How does a small helical protein grip a surface that mixes lysines and asparagines with an exposed phenylalanine and open loop backbone? Polar groups need partners to replace the water they lose, while oily groups need cover. That is the problem at this site on an Acinetobacter excinuclease.

The target sequence: MSIKNICIAFTLGLSGMASVQAADSMHQFNFKEAVDRAVADGVLDGSVKFYLAGTKSGGQILQKGLVTNKKTNGFGKSAENACDHVLRSALIQFQNTAKSRGANAVTNITSFYKSNETRSTTTYDCAKGTAVAGVTLKGDIAKL

Our starting minibinder, 66 residues long: NLSEEERERRRLRKISRALSRFFRENDDPDLSDEELLARAREYMARFLEENGPQFAPLLNAFLDDF

All structures and effects here are computational predictions, and real binding may differ. We build each mutant on the best so far, the working design, and compare the two.

We begin with P29L+D65A. The binder's loop residue P29 rests against target Q93, while D65, on helix 3, hydrogen-bonds to the target backbone at T130, A131 and V132. The pair is predicted to impair binding. The binder shifts, L29 loses Q93, and A65 keeps only V132. The missing hydrogen bonds are a plausible cause, though either substitution could contribute.

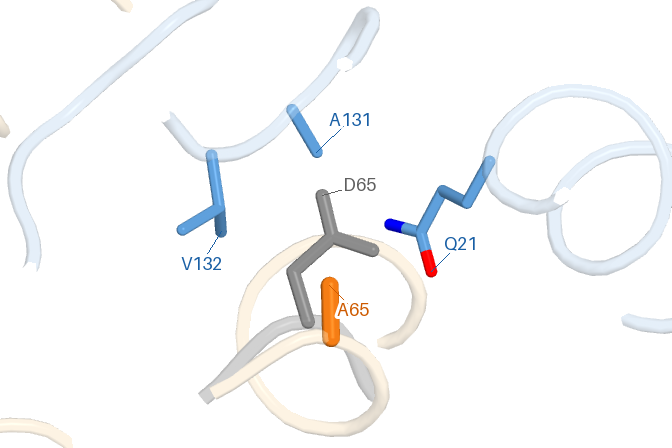
D65A with target Q21, A131 and V132; the old side chain is gray, the new orange and the target's residues blue. Dashes in these pictures mark polar contacts in a single prediction; the text goes by what most predictions agree on, which may be fewer bonds.

In D33Y+F62Y, we replace a helix 2 aspartate that hydrogen-bonds to target N69 and pairs with K71, and a helix 3 phenylalanine touching target V132. Predicted binding is severely impaired. In a shifted pose, Y62 still meets V132 but Y33 has no steady partner, so lost polar contacts may be part of the cost.

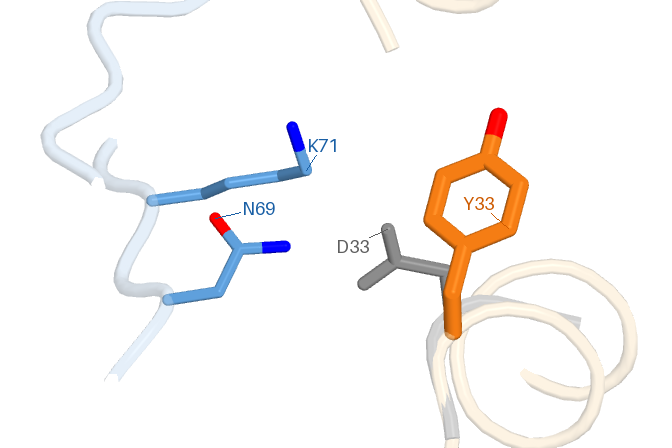
D33Y beside target N69 and K71.

What about I15M, where helix 1 lies against target F75? Predicted binding is essentially unchanged. Methionine reaches the same ring, apparently serving as well as isoleucine.

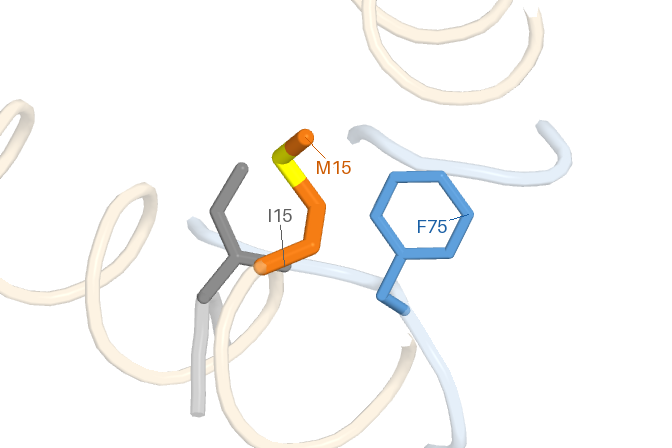
I15M beside target F75.

D30N+A56L alters a loop position and a helix 3 position, neither in steady contact with the target. The prediction stays level. Although the binder moves, neither new side chain finds a partner.

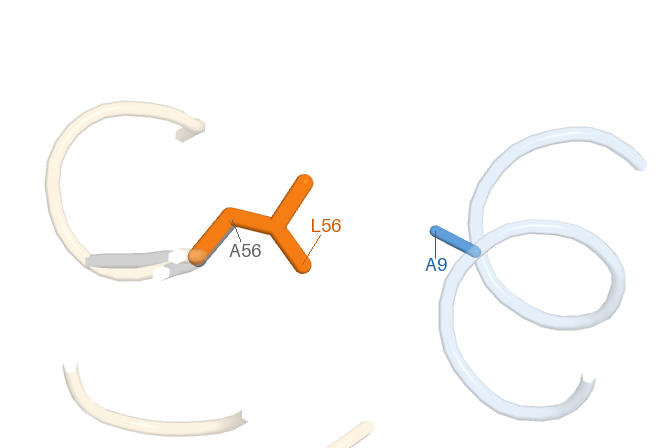
A56L with target A9.

Now take S16L, at a helix 1 serine that hydrogen-bonds to target N73. This is predicted to impair binding greatly. The binder can no longer be placed reliably, suggesting that this spot needs a small or hydrogen-bonding side chain.

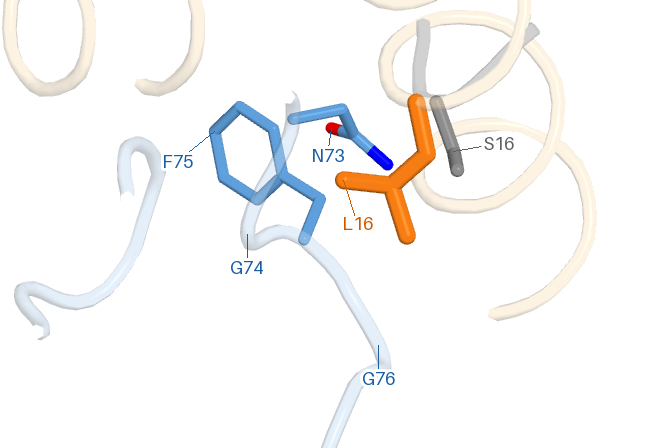
S16L laid onto the earlier pose, with target N73, F75 and G76.

L19M+F23L changes two helix 1 residues: L19 touches target N73 and F75, and F23 spans target K71, T72, N73 and V132. Binding is predicted to suffer. The binder shifts, neither replacement holds a contact, and P29 leaves target Q93. Together, the original side chains probably help seat the helix.

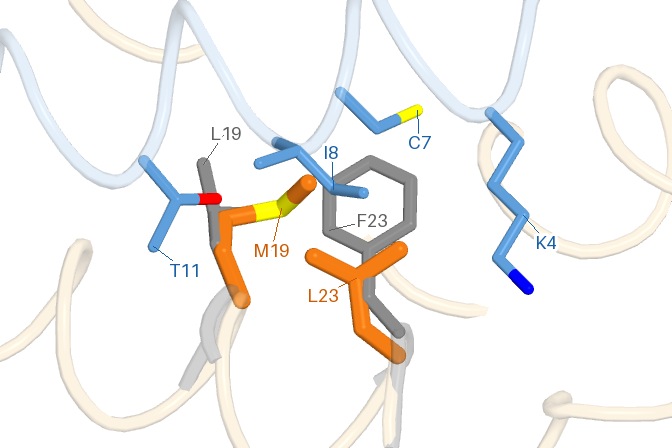
L19M+F23L with target K4, C7, I8 and T11.

With S20D+D64R, we change a helix 1 serine that grazes target N73 and K77, and a helix 3 aspartate with no steady partner. Expected binding hardly moves. D20 gains a hydrogen bond to N73 and a salt bridge to K77, but the cost of shedding water may cancel their value.

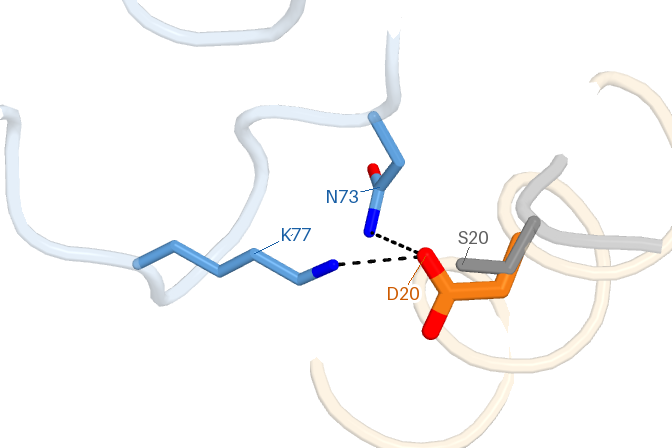
S20D beside target N73 and K77.

Next is I15L+F66N. I15 touches target F75, and the binder's terminal F66 leans on target K71. The model predicts sharply impaired binding. L15 keeps F75, but N66 only brushes target V132, the pose moves, and P29 loses target Q93. Removing the ring from the lysine's hydrocarbon stem is one likely contributor.

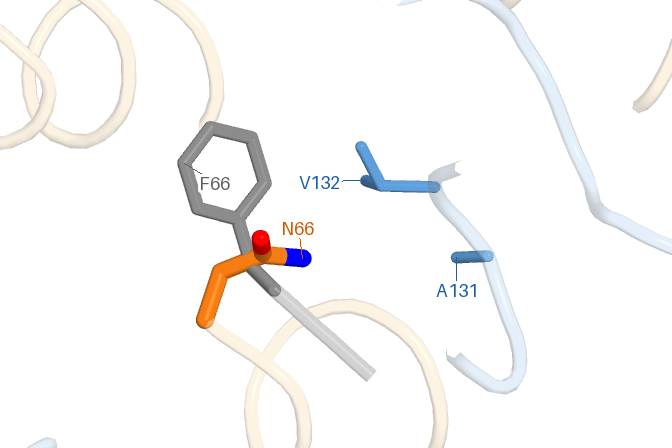
F66N with target A131 and V132.

L12Y+D65W replaces a helix 1 leucine on target F75 and the aspartate that holds the target's loop backbone. These substitutions are predicted to impair binding. Y12 keeps F75, while W65 touches target D24, K71 and V132 but hydrogen-bonds only to V132. The shifted binder trades contacts elsewhere too, and the added packing seemingly cannot repay the losses.

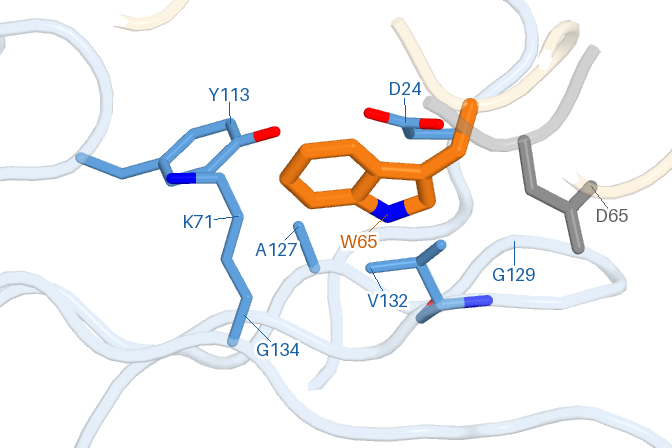
D65W with target residues including D24, K71 and V132.

In S20D+N60L, the serine near target N73 and K77 changes along with an unengaged helix 3 asparagine. Predicted binding falls steeply. D20 again bonds to both neighbors, but L60 skims target T11, the binder shifts, and L19 loses target F75. Since S20D was tolerated alongside D64R, the combination may be responsible.

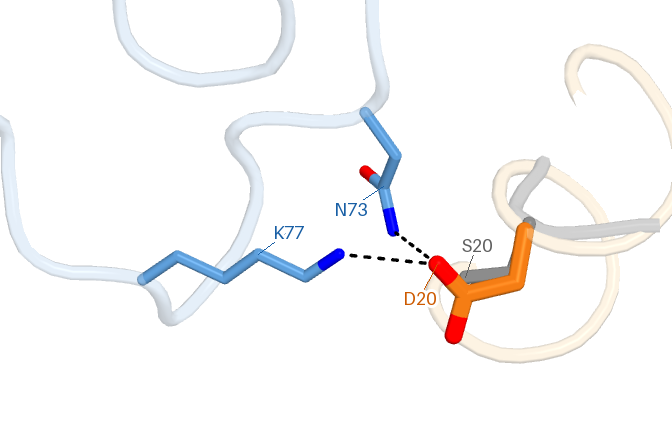
S20D with target N73 and K77.

Consider F23W+F66H, at the ring spanning target K71 to N73 and V132, and the ring on K71. The pair is predicted to impair binding heavily. No dependable pose emerges. Tryptophan may be too bulky or histidine too polar, but we cannot separate them.

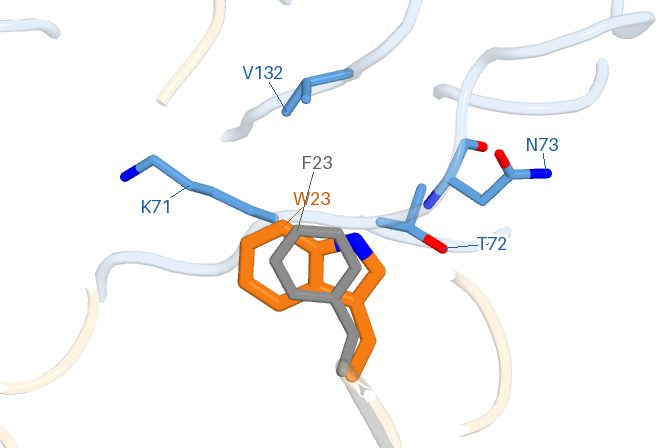
F23W laid onto the earlier pose, with target K71, T72, N73 and V132.

N60L+D64R changes two helix 3 residues that lack steady target contacts. It is predicted to improve binding and becomes the working design. Neither new side chain engages the target. Elsewhere, binder L48 and L63 meet target I3 and F10, and D33 loses its salt bridge. Each substitution appeared earlier without a gain, and the contacts offer no clear explanation.

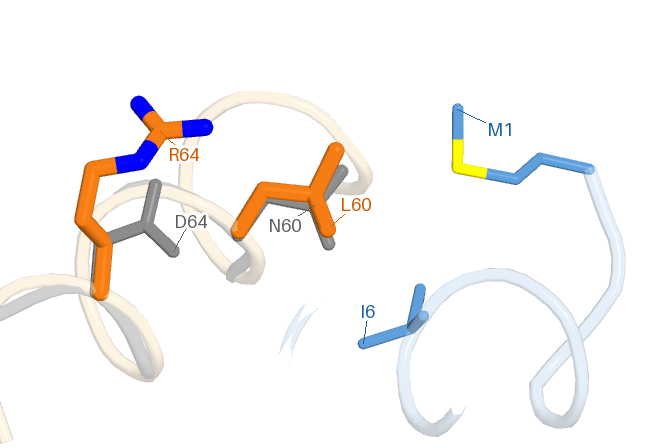
N60L+D64R with target M1 and I6.

On that background comes L12I+A56I, where L12 touches target F75 and A56 has no regular partner. Predicted binding improves, so we carry both forward. I12 still meets F75, I56 stays free, and binder L48 leaves target I3. A subtle change in fit is possible, but neither substitution can claim the credit.

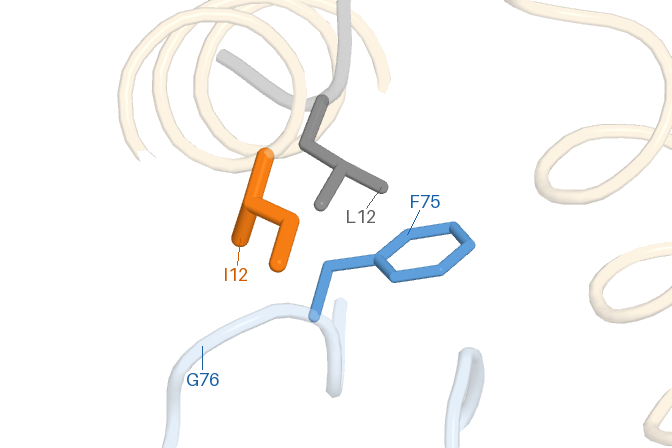
L12I beside target F75 and G76.

I12W+L19H alters two residues on target F75, with L19 also touching target N73. We see a predicted impairment of binding. W12 retains F75, whereas H19 keeps only N73, so the target ring may lose some nonpolar cover.

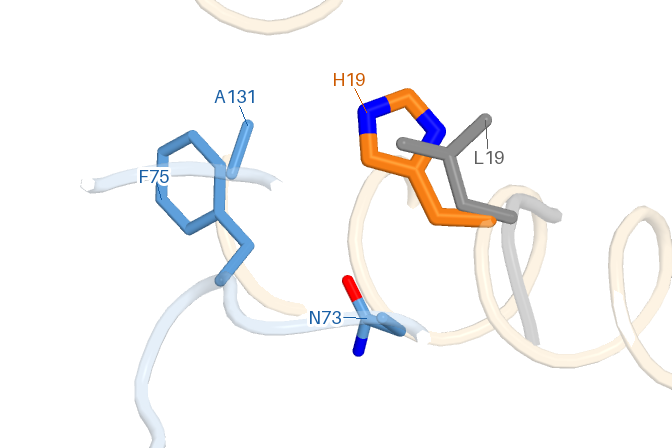
L19H with target N73, F75 and A131.

In F23L+D27L, we replace the ring lying along target K71 to N73 and a loop aspartate paired with target K70. Binding is predicted to be far weaker. L23 misses N73, L27 cannot form the salt bridge, and binder S16 loses a hydrogen bond to the target's F75 backbone. New contacts from binder A61 and F66 apparently do not compensate.

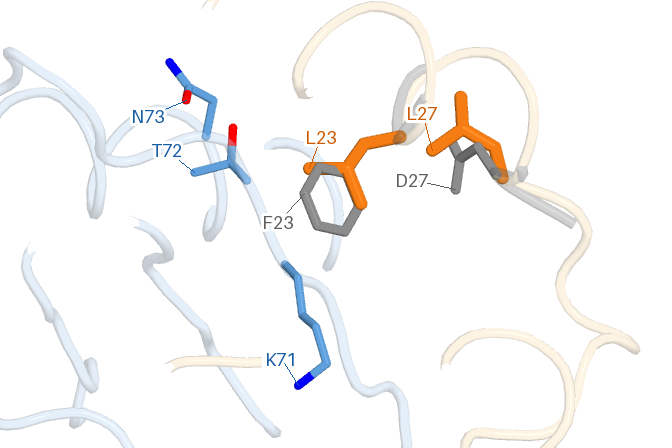
F23L+D27L with target K71, T72 and N73.

S16P+D65F changes two hydrogen-bonding residues: S16 engages target N73 and F75, and D65 the target backbone from T130 to V132. The mutant is predicted to impair binding. In a shifted pose, P16 touches F75 and F65 packs broadly, including against target D24, K71 and V132. Neither makes hydrogen bonds, a likely cost, and proline may also distort helix 1.

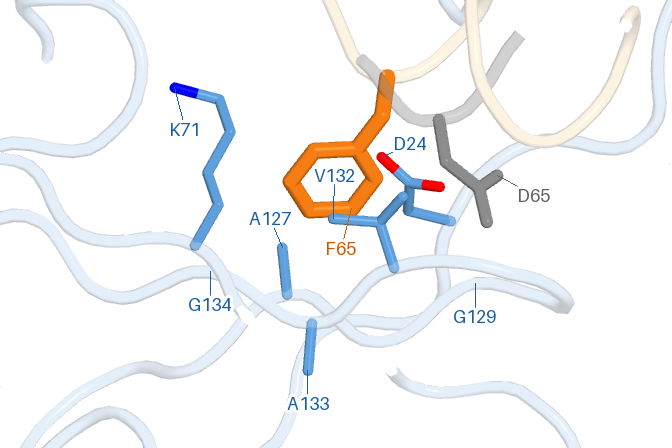
D65F with target residues including D24, K71 and V132.

L19A shortens the side chain against target N73 and F75. This substitution is predicted to improve binding, and it joins the working design. A19 keeps both contacts, while binder F62 now reaches F75 too. The smaller residue may let that ring settle between the helices.

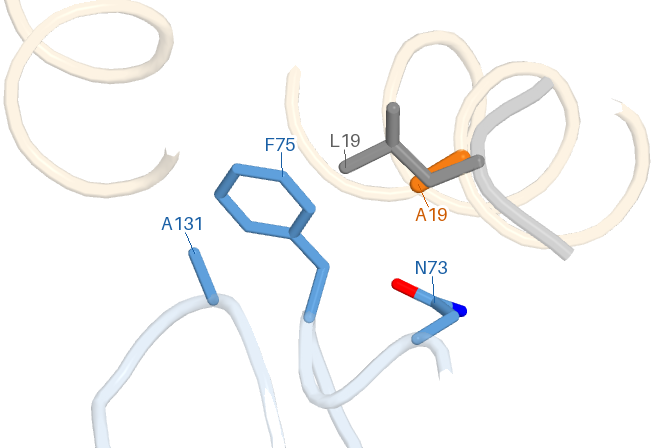
L19A with target N73, F75 and A131.

I15M+D65L revisits the isoleucine on target F75 and the aspartate on the target's loop backbone. A large loss of binding is predicted. M15 keeps F75, and L65 touches target D24 and V132 without hydrogen bonds. Because I15M alone was neutral on an earlier background, D65L is the likelier cause.

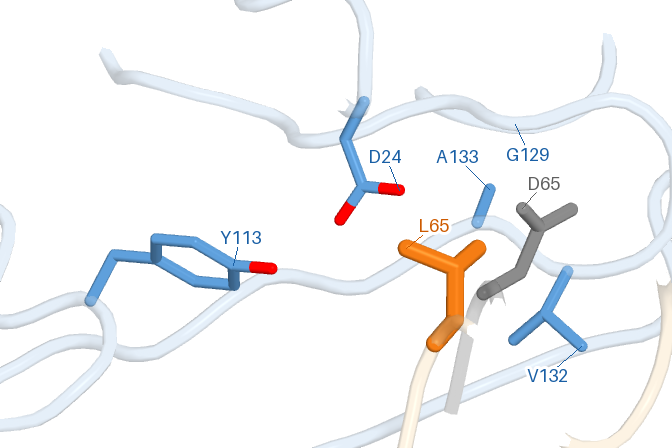
D65L with target residues including D24 and V132.

The best design overall therefore carries L12I+L19A+A56I+N60L+D64R. It is predicted to bind far better than the start, with a confidently modelled interface.

Its sequence: NLSEEERERRRIRKISRAASRFFRENDDPDLSDEELLARAREYMARFLEENGPQFIPLLLAFLRDF

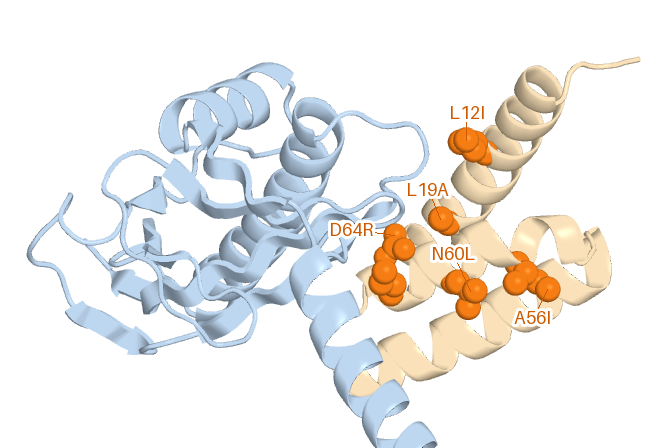
The final complex, with the target pale blue, the binder pale orange and side chains that differ from the start as orange spheres.

So what does this target want? The predictions favor nonpolar cover for target F75 from binder I15, L58 and F62, with a small alanine at 19. They favor serine at 16 to hydrogen-bond with target N73, phenylalanine at 23 across the target strand, and phenylalanine at 66 against target K71. Aspartates suit the polar parts: binder D27 pairs with target K70, D33 bonds to target N69, and D65 holds the target's loop backbone. Much of this evidence comes from paired substitutions, including the unexplained preference for binder L60 with R64.

The predictions argue against leucine at 16, against giving up those phenylalanines, and against trading the hydrogen bonds of D65 for hydrophobic bulk, even when the larger side chain touches more of the target.